The target was an MbtH-like domain-containing protein from Streptomyces, and the sequence used may represent only one domain of it. The site lay across several strands, a short helical stretch and neighbouring loops, where aromatic side chains sat among acidic ones. The binder was a nanobody of 119 residues, numbered here sequentially along the chain rather than by an antibody convention.

Target sequence: MKCSARLTNSFAGEWELYVVTDGTSLDWPEHSFERTAPVPTLQERADALALLGYSVADEVAWEWQEIPSGVMDRVELLASVNVQPMGGAA

Starting nanobody: QVQLVESGGGLVQPGGSLRLSCAASGSDLSIVRMGWYRQAPGEQRESVASMLLASRTAYADSVKGRFTISRDNAKNTVALQMNSLKPEDTAVYYCHARYEEDDMYDRYWGQGTQVTVSS

Predicted complex (target, then binder):
Amino acid sequence: MKCSARLTNSFAGEWELYVVTDGTSLDWPEHSFERTAPVPTLQERADALALLGYSVADEVAWEWQEIPSGVMDRVELLASVNVQPMGGAA
Amino acid sequence: QVQLVESGGGLVQPGGSLRLSCAASGSDLSIVRMGWYRQAPGEQRESVASMLLASRTAYADSVKGRFTISRDNAKNTVALQMNSLKPEDTAVYYCHARYEEDDMYDRYWGQGTQVTVSS
């Protein structure tokens, strides 16, 4: 079962992580790092995912992209990675 | 085929109140962020208030304490309660939404609703 995690600063510049699951976005687990800088380290992201019940697949790097902000004076970023439930069977 | 339907704009005296509403219609798309932007004539669009997923809110400094964003999850709507309105709040207000399923992460915009604060 493949799930995907997102790390983004699209909300007020603060770093947020959420996991896309099969339900609606109202049910998606989320974690706020409650800061605009620095970007969460790989360990901080892994720890947040573990709190949410997920782990990053081995050897998979986070994939970064710039996303439209709707205004000209701000850059919004999004990073993605495949994750799996902790203790879940393949 | 997402459609955003705005309502609630109008003419109001300084110090008055208005409530804007935006309903998102379409399939069971996964809304990540909804919010309100505004644009006055000759100016660039600016963010007014936004909500991430179902709970986190943020406001422009110029509206903090006067405007409140809220979401009715049962109706998939977002509202902006605007109190203590000032002439400087005069603008076209746009609802916007961002969905997870959109690979381009494009923002969906309503047609806008005019708010005029004038004595």

All structures and effects described here were computed, and none was confirmed by experiment. Each mutant carried one change and was compared with the parent sequence, meaning the best design up to that point.

The first mutant was E100->D, in CDR3. The binder's glutamate formed a salt bridge with target R6, hydrogen-bonded to Y18 and lay against V20 and W28. The change left predicted affinity about as it was, and was not kept. Aspartate preserved the polar bonds and rested on target Y18 and W28, so a shorter acid apparently sufficed in this setting.

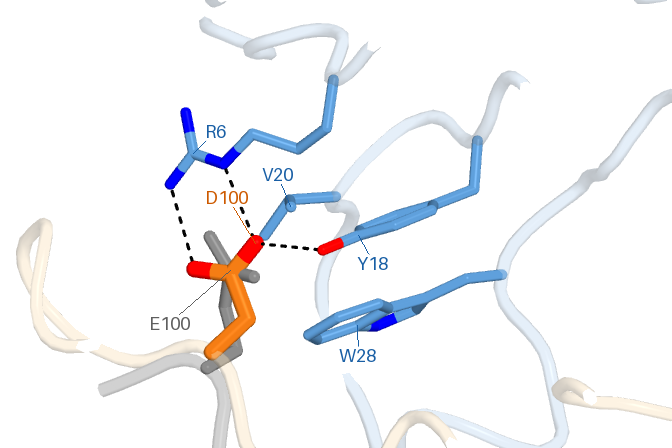
E100->D, with the old side chain in gray, the new one in orange, and target R6, Y18, V20 and W28 in blue. Throughout, dashed lines are the polar contacts of just the one model drawn; the description keeps to bonds found in a majority of the models.

E100->W replaced the same glutamate, the partner of target R6 and Y18, with a large aromatic ring. The binder's modelled hold loosened, and the mutant was dropped. No reliable pose emerged, so new contacts could not be assigned, although lost charge and added bulk were both plausible causes.

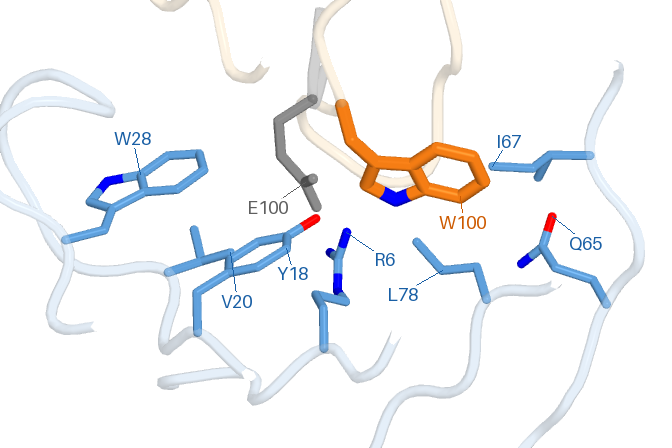
E100->W amid target R6, Y18, V20 and W28.

T57->I altered a CDR2 threonine that only grazed target F11. Predicted binding was essentially unaltered, and threonine stayed. Isoleucine was just as peripheral, which probably left its greater hydrophobicity with little to act on.

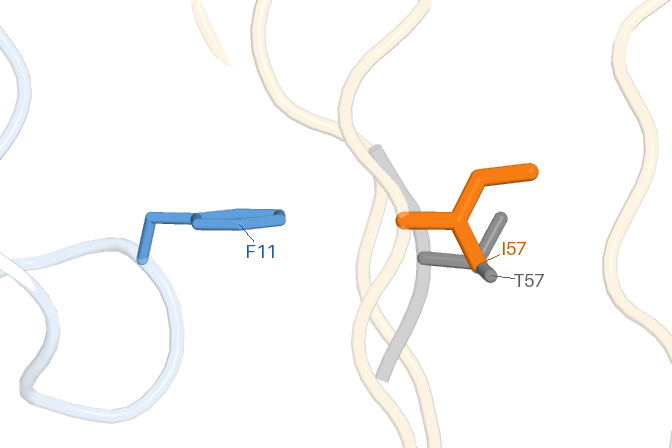
T57->I near target F11.

In CDR1, S30->T added a methyl group to a serine resting on target W28. Computed affinity remained much the same, and the parent sequence stood. Threonine reached target S25 as well as W28, but the extra contact seemed to be worth little.

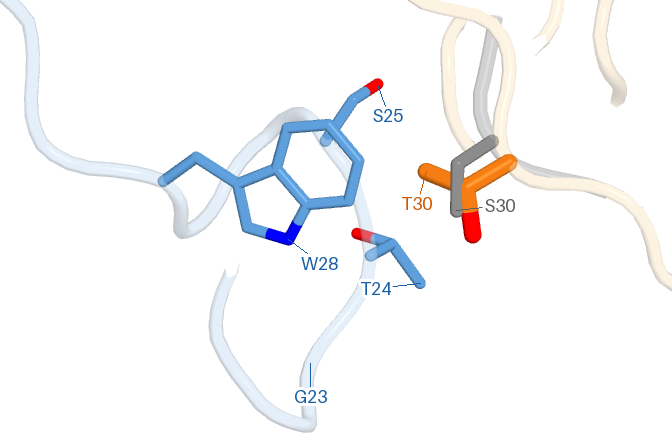
S30->T beside target S25 and W28.

I31->R changed the adjacent binder residue, whose backbone hydrogen-bonded to target S25. The predicted grip slackened, and the change was discarded. The mutant could not be placed with confidence. A backbone bond needs no particular side chain, so the long, charged arginine may instead have disturbed the seating of CDR1.

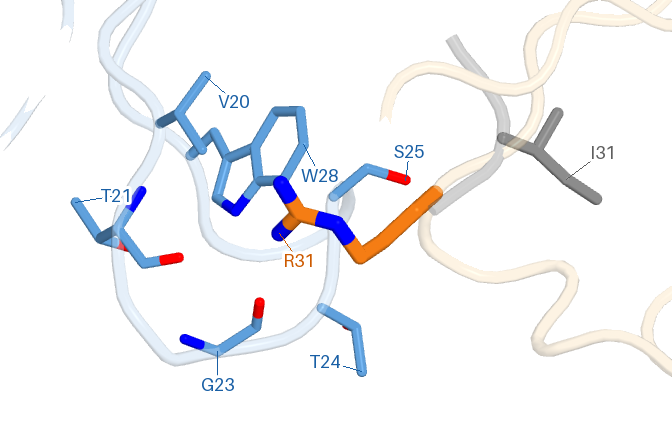
I31->R laid onto the earlier design's pose, near target V20, S25 and W28.

Y105->F removed the hydroxyl from a CDR3 tyrosine that brushed target P68. Modelled binding was about equal to that of the parent sequence, which was retained. Phenylalanine settled against target Q65, and binder R98 gained a hydrogen bond to the backbone of target P68, with no evident net benefit.

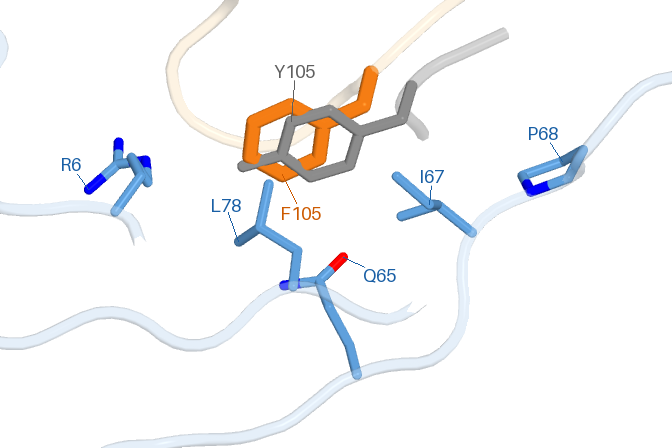
Y105->F near target Q65, I67 and P68.

E100->G stripped away the side chain that engaged target R6, Y18, V20 and W28. Predicted affinity weakened, and glutamate was kept. As with tryptophan, no dependable pose was found. Since aspartate had been tolerated, the loss of the acidic group was the likeliest shared cause, although glycine may also have made the loop too flexible.

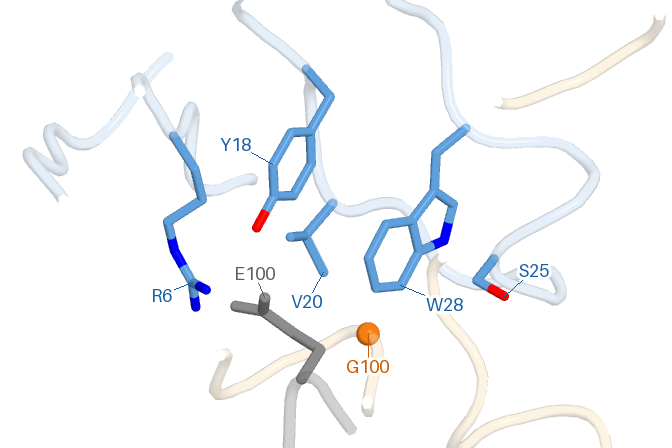
E100->G with target R6, Y18, V20 and W28.

R56->I replaced a CDR2 arginine that formed salt bridges with target E14 and E16, hydrogen-bonded to S32 and lay against F11 and E16. The computed hold tightened, and this mutant became the parent sequence. Isoleucine packed along target E16, E30, H31 and S32. Binder R33 meanwhile gave up its salt bridge with target E76 for one with E16, and came to rest on F11. A compact, branched side chain probably fitted these strands better, while another arginine took over the charge pairing.

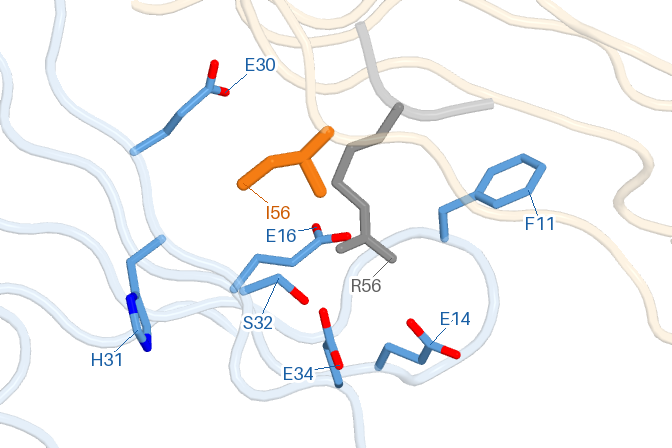
R56->I among target E14, E16, E30, H31 and S32.

L53->Y enlarged a CDR2 leucine that, in the new parent sequence, nestled against target Y18, S25, W28 and E30. Predicted binding was impaired, and leucine stayed. Tyrosine still touched the first three and made a backbone hydrogen bond to E30, but binder I31 lost its bond to target S25 and binder V32 left target Y18. The larger ring seemed to displace CDR1.

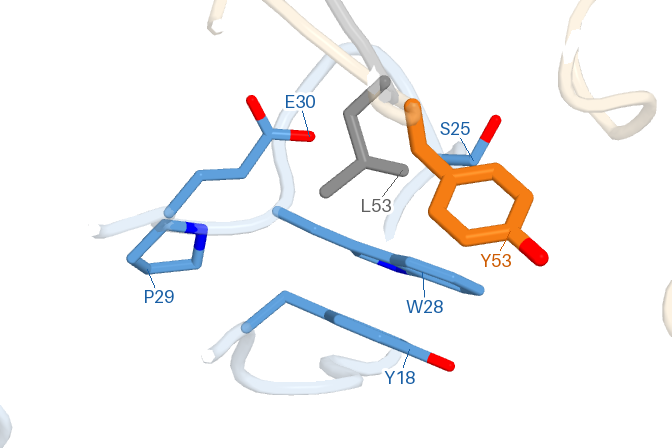
L53->Y against target Y18, S25, W28 and E30.

S50->F placed an aromatic ring where a CDR2 serine met target F11. Computed affinity fell, and the mutant was set aside. The new ring also contacted F11, but binder Y37 lost its own contact there, binder R33 switched from target E16 back to E76, and binder R45 lost its hydrogen bond to the backbone of target G70. The space around F11 was probably too crowded for another ring.

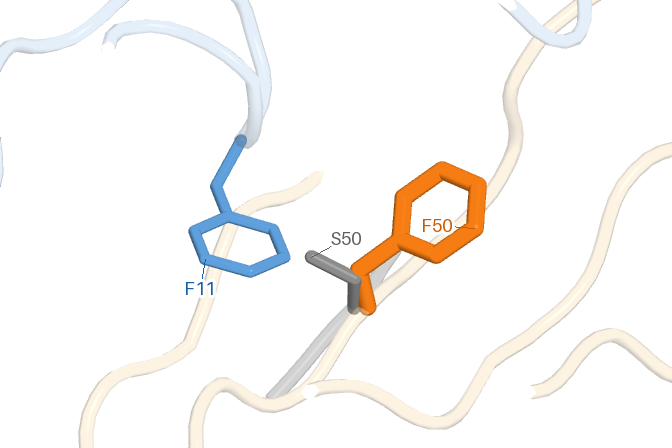
S50->F beside target F11.

Y105->H returned to the CDR3 tyrosine, which by then leaned on target I67. The predicted hold grew firmer, and the change was carried forward. Histidine kept that contact, while binder Y37 and R107 gained hydrogen bonds to the backbone of target S69, and binder R98 moved its bond from the backbone of target P68 to Y18. The smaller, more polar ring may have let its neighbours settle more favorably.

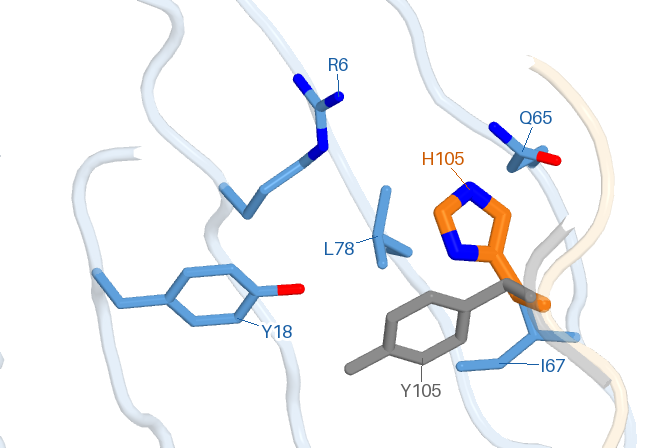
Y105->H near target Y18, Q65, I67 and L78.

D103->L exchanged a CDR3 aspartate, in only faint contact with target Q65, for a hydrophobic residue. Modelled binding improved, giving a new parent sequence. Leucine lay loosely near target R6, Y18, I67, P68 and L78. Binder R98 traded its bond with target Y18 for one to the P68 backbone and a salt bridge with E76, and binder H105 drew away from target I67. Removing a charge beside a largely nonpolar patch may have helped, though such light contacts did not fully explain the gain.

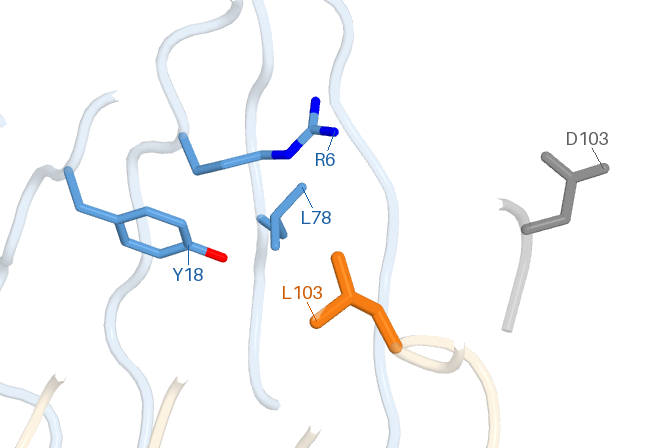
D103->L, with the old binder laid onto the new pose, near target R6, Y18 and L78.

A58->Y enlarged a CDR2 alanine that sat against target F11. Predicted affinity declined, and alanine was retained. Tyrosine extended to target A12 and E14 as well, but binder I56 lost its contact with target E16, and binder R45 its bond to the backbone of target G70. As at position 50, bulk beside F11 seemed to disrupt more than it added.

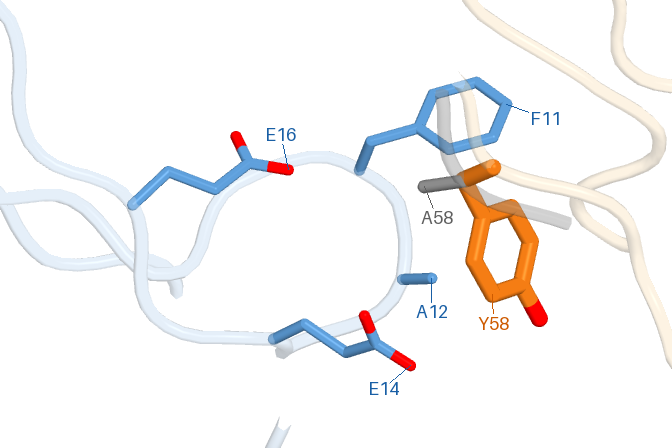
A58->Y with target F11, A12, E14 and E16.

H105->F replaced the histidine, now only skimming target P68, with a nonpolar ring. The modelled hold loosened, and histidine stayed. Phenylalanine packed against target I67 and L78, but binder E100 came away from target V20 and W28. Phenylalanine had earlier matched tyrosine, so both comparisons suggested that the smaller histidine better suited the arrangement of CDR3.

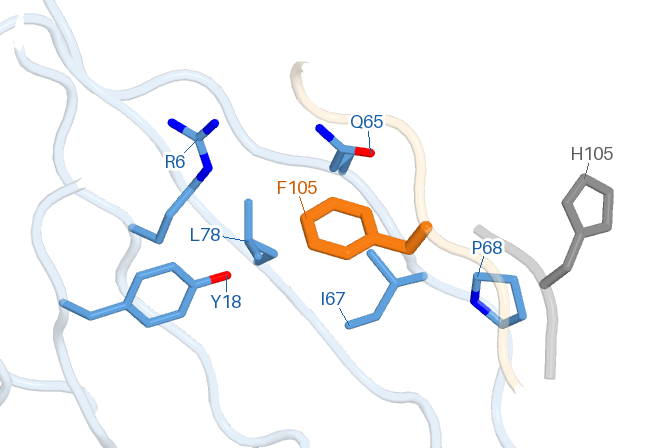
H105->F, with the old binder laid onto the new pose, near target I67, P68 and L78.

R98->L removed a CDR3 arginine that paired with target E76 and hydrogen-bonded to the backbone of P68. Predicted binding was little altered, and the change was not adopted. Leucine scarcely reached target S10 and I67, but binder D102 and L103 gained backbone hydrogen bonds to target R6 and Q65, respectively. These may have offset the lost polar contacts.

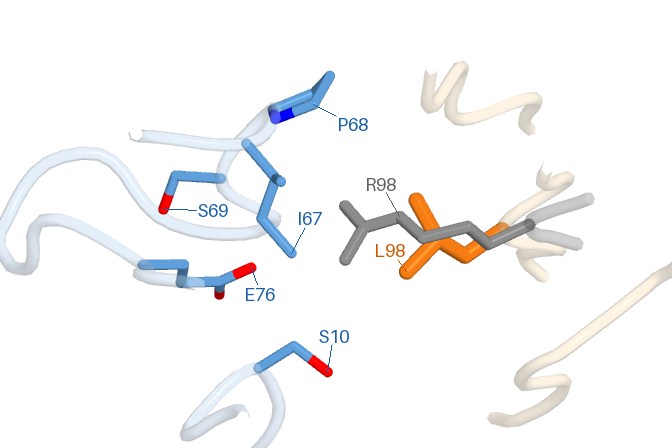
R98->L near target S10, I67, P68 and E76.

E100->D was then repeated in the current parent sequence, where glutamate still engaged target R6, Y18, V20 and W28. This time computed affinity weakened, and glutamate remained. Aspartate kept the salt bridge and hydrogen bond but packed only on target Y18, without the W28 contact it had managed before. The intervening changes had perhaps made the longer reach of glutamate matter more.

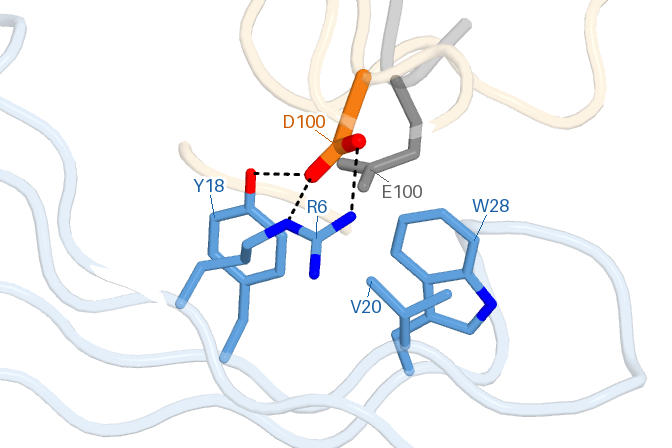
E100->D in the later parent sequence, with target R6, Y18, V20 and W28.

Y59->D put an acid in place of a CDR2 tyrosine at the fringe of target F11 and A12. The predicted hold was effectively unchanged, and tyrosine was kept. Aspartate merely grazed target A12, suggesting that this position contributed little to the interface.

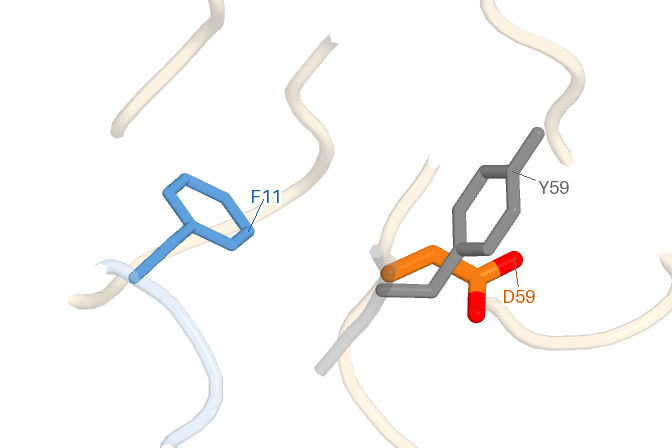
Y59->D near target F11.

L53->G removed the side chain lodged against target Y18, S25, W28 and E30. Modelled binding suffered, and the mutant was dropped. Glycine made only glancing contact with target S25, L26 and E30, and binder A54 lost its backbone hydrogen bond to target E30. Together with the tyrosine result, this implied a space that favored a side chain of about leucine's size.

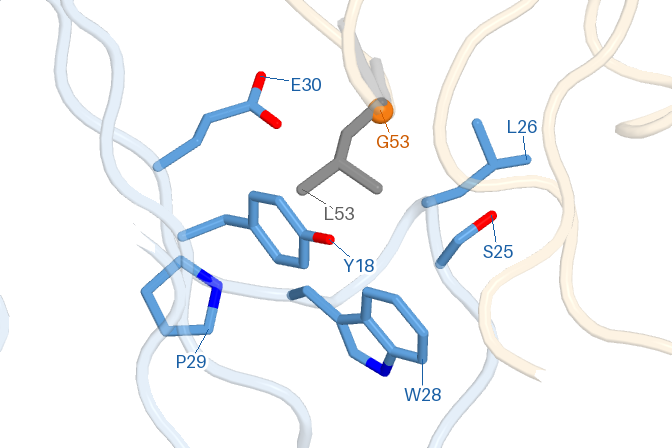
L53->G with target Y18, S25, L26, W28 and E30.

D106->Y changed a CDR3 aspartate that rested on target P68. Predicted affinity stayed about level, and the parent sequence was retained. Tyrosine found no lasting contact with the target, and the gains and losses elsewhere appeared to cancel.

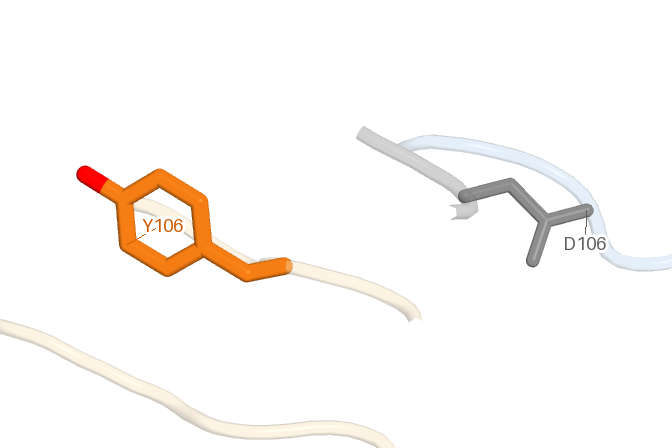
D106->Y, with the old binder laid onto the new pose and no target residue close enough to be drawn.

The best design overall combined R56->I, Y105->H and D103->L. It was predicted to bind far better than the starting nanobody, although its modelled interface was only moderately confident.

Final nanobody: QVQLVESGGGLVQPGGSLRLSCAASGSDLSIVRMGWYRQAPGEQRESVASMLLASITAYADSVKGRFTISRDNAKNTVALQMNSLKPEDTAVYYCHARYEEDLMHDRYWGQGTQVTVSS

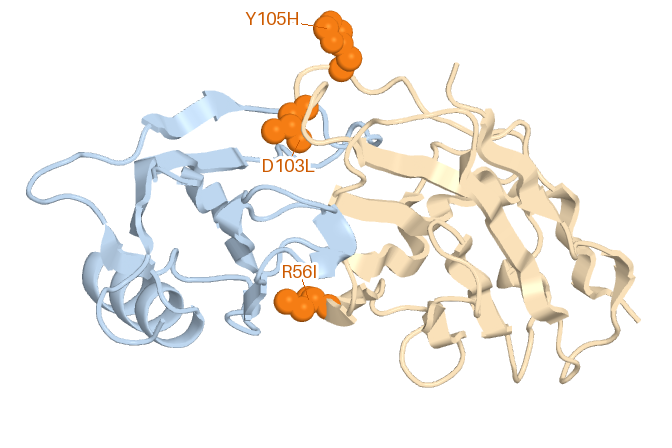
The final complex, with the target in pale blue, the binder in pale orange and the side chains that differ from the start as orange spheres.

Taken together, the predictions favored an interface built around target Y18 and W28, the strand residues E30 to S32, and F11. Binder position 100 called for an acid to meet target R6 and Y18, preferably glutamate, which also reached V20 and W28. Position 53 favored leucine against target Y18 and W28, and position 56 favored isoleucine over arginine, with binder R33 pairing with target E16. In CDR3, leucine was preferred to aspartate at 103 and histidine to the larger rings at 105, although neither residue made close contact in the final model.

The predictions disfavored aromatic bulk at binder positions 50 and 58, where small residues sat against target F11, as well as arginine at 31, tyrosine or glycine at 53, and tryptophan or glycine at 100. The changes tried at 30, 57, 59, 98 and 106 made little difference. Additional contacts, even salt bridges, were a poor guide on their own, and the modelled interface generally favored side chains that fitted without unseating their neighbours.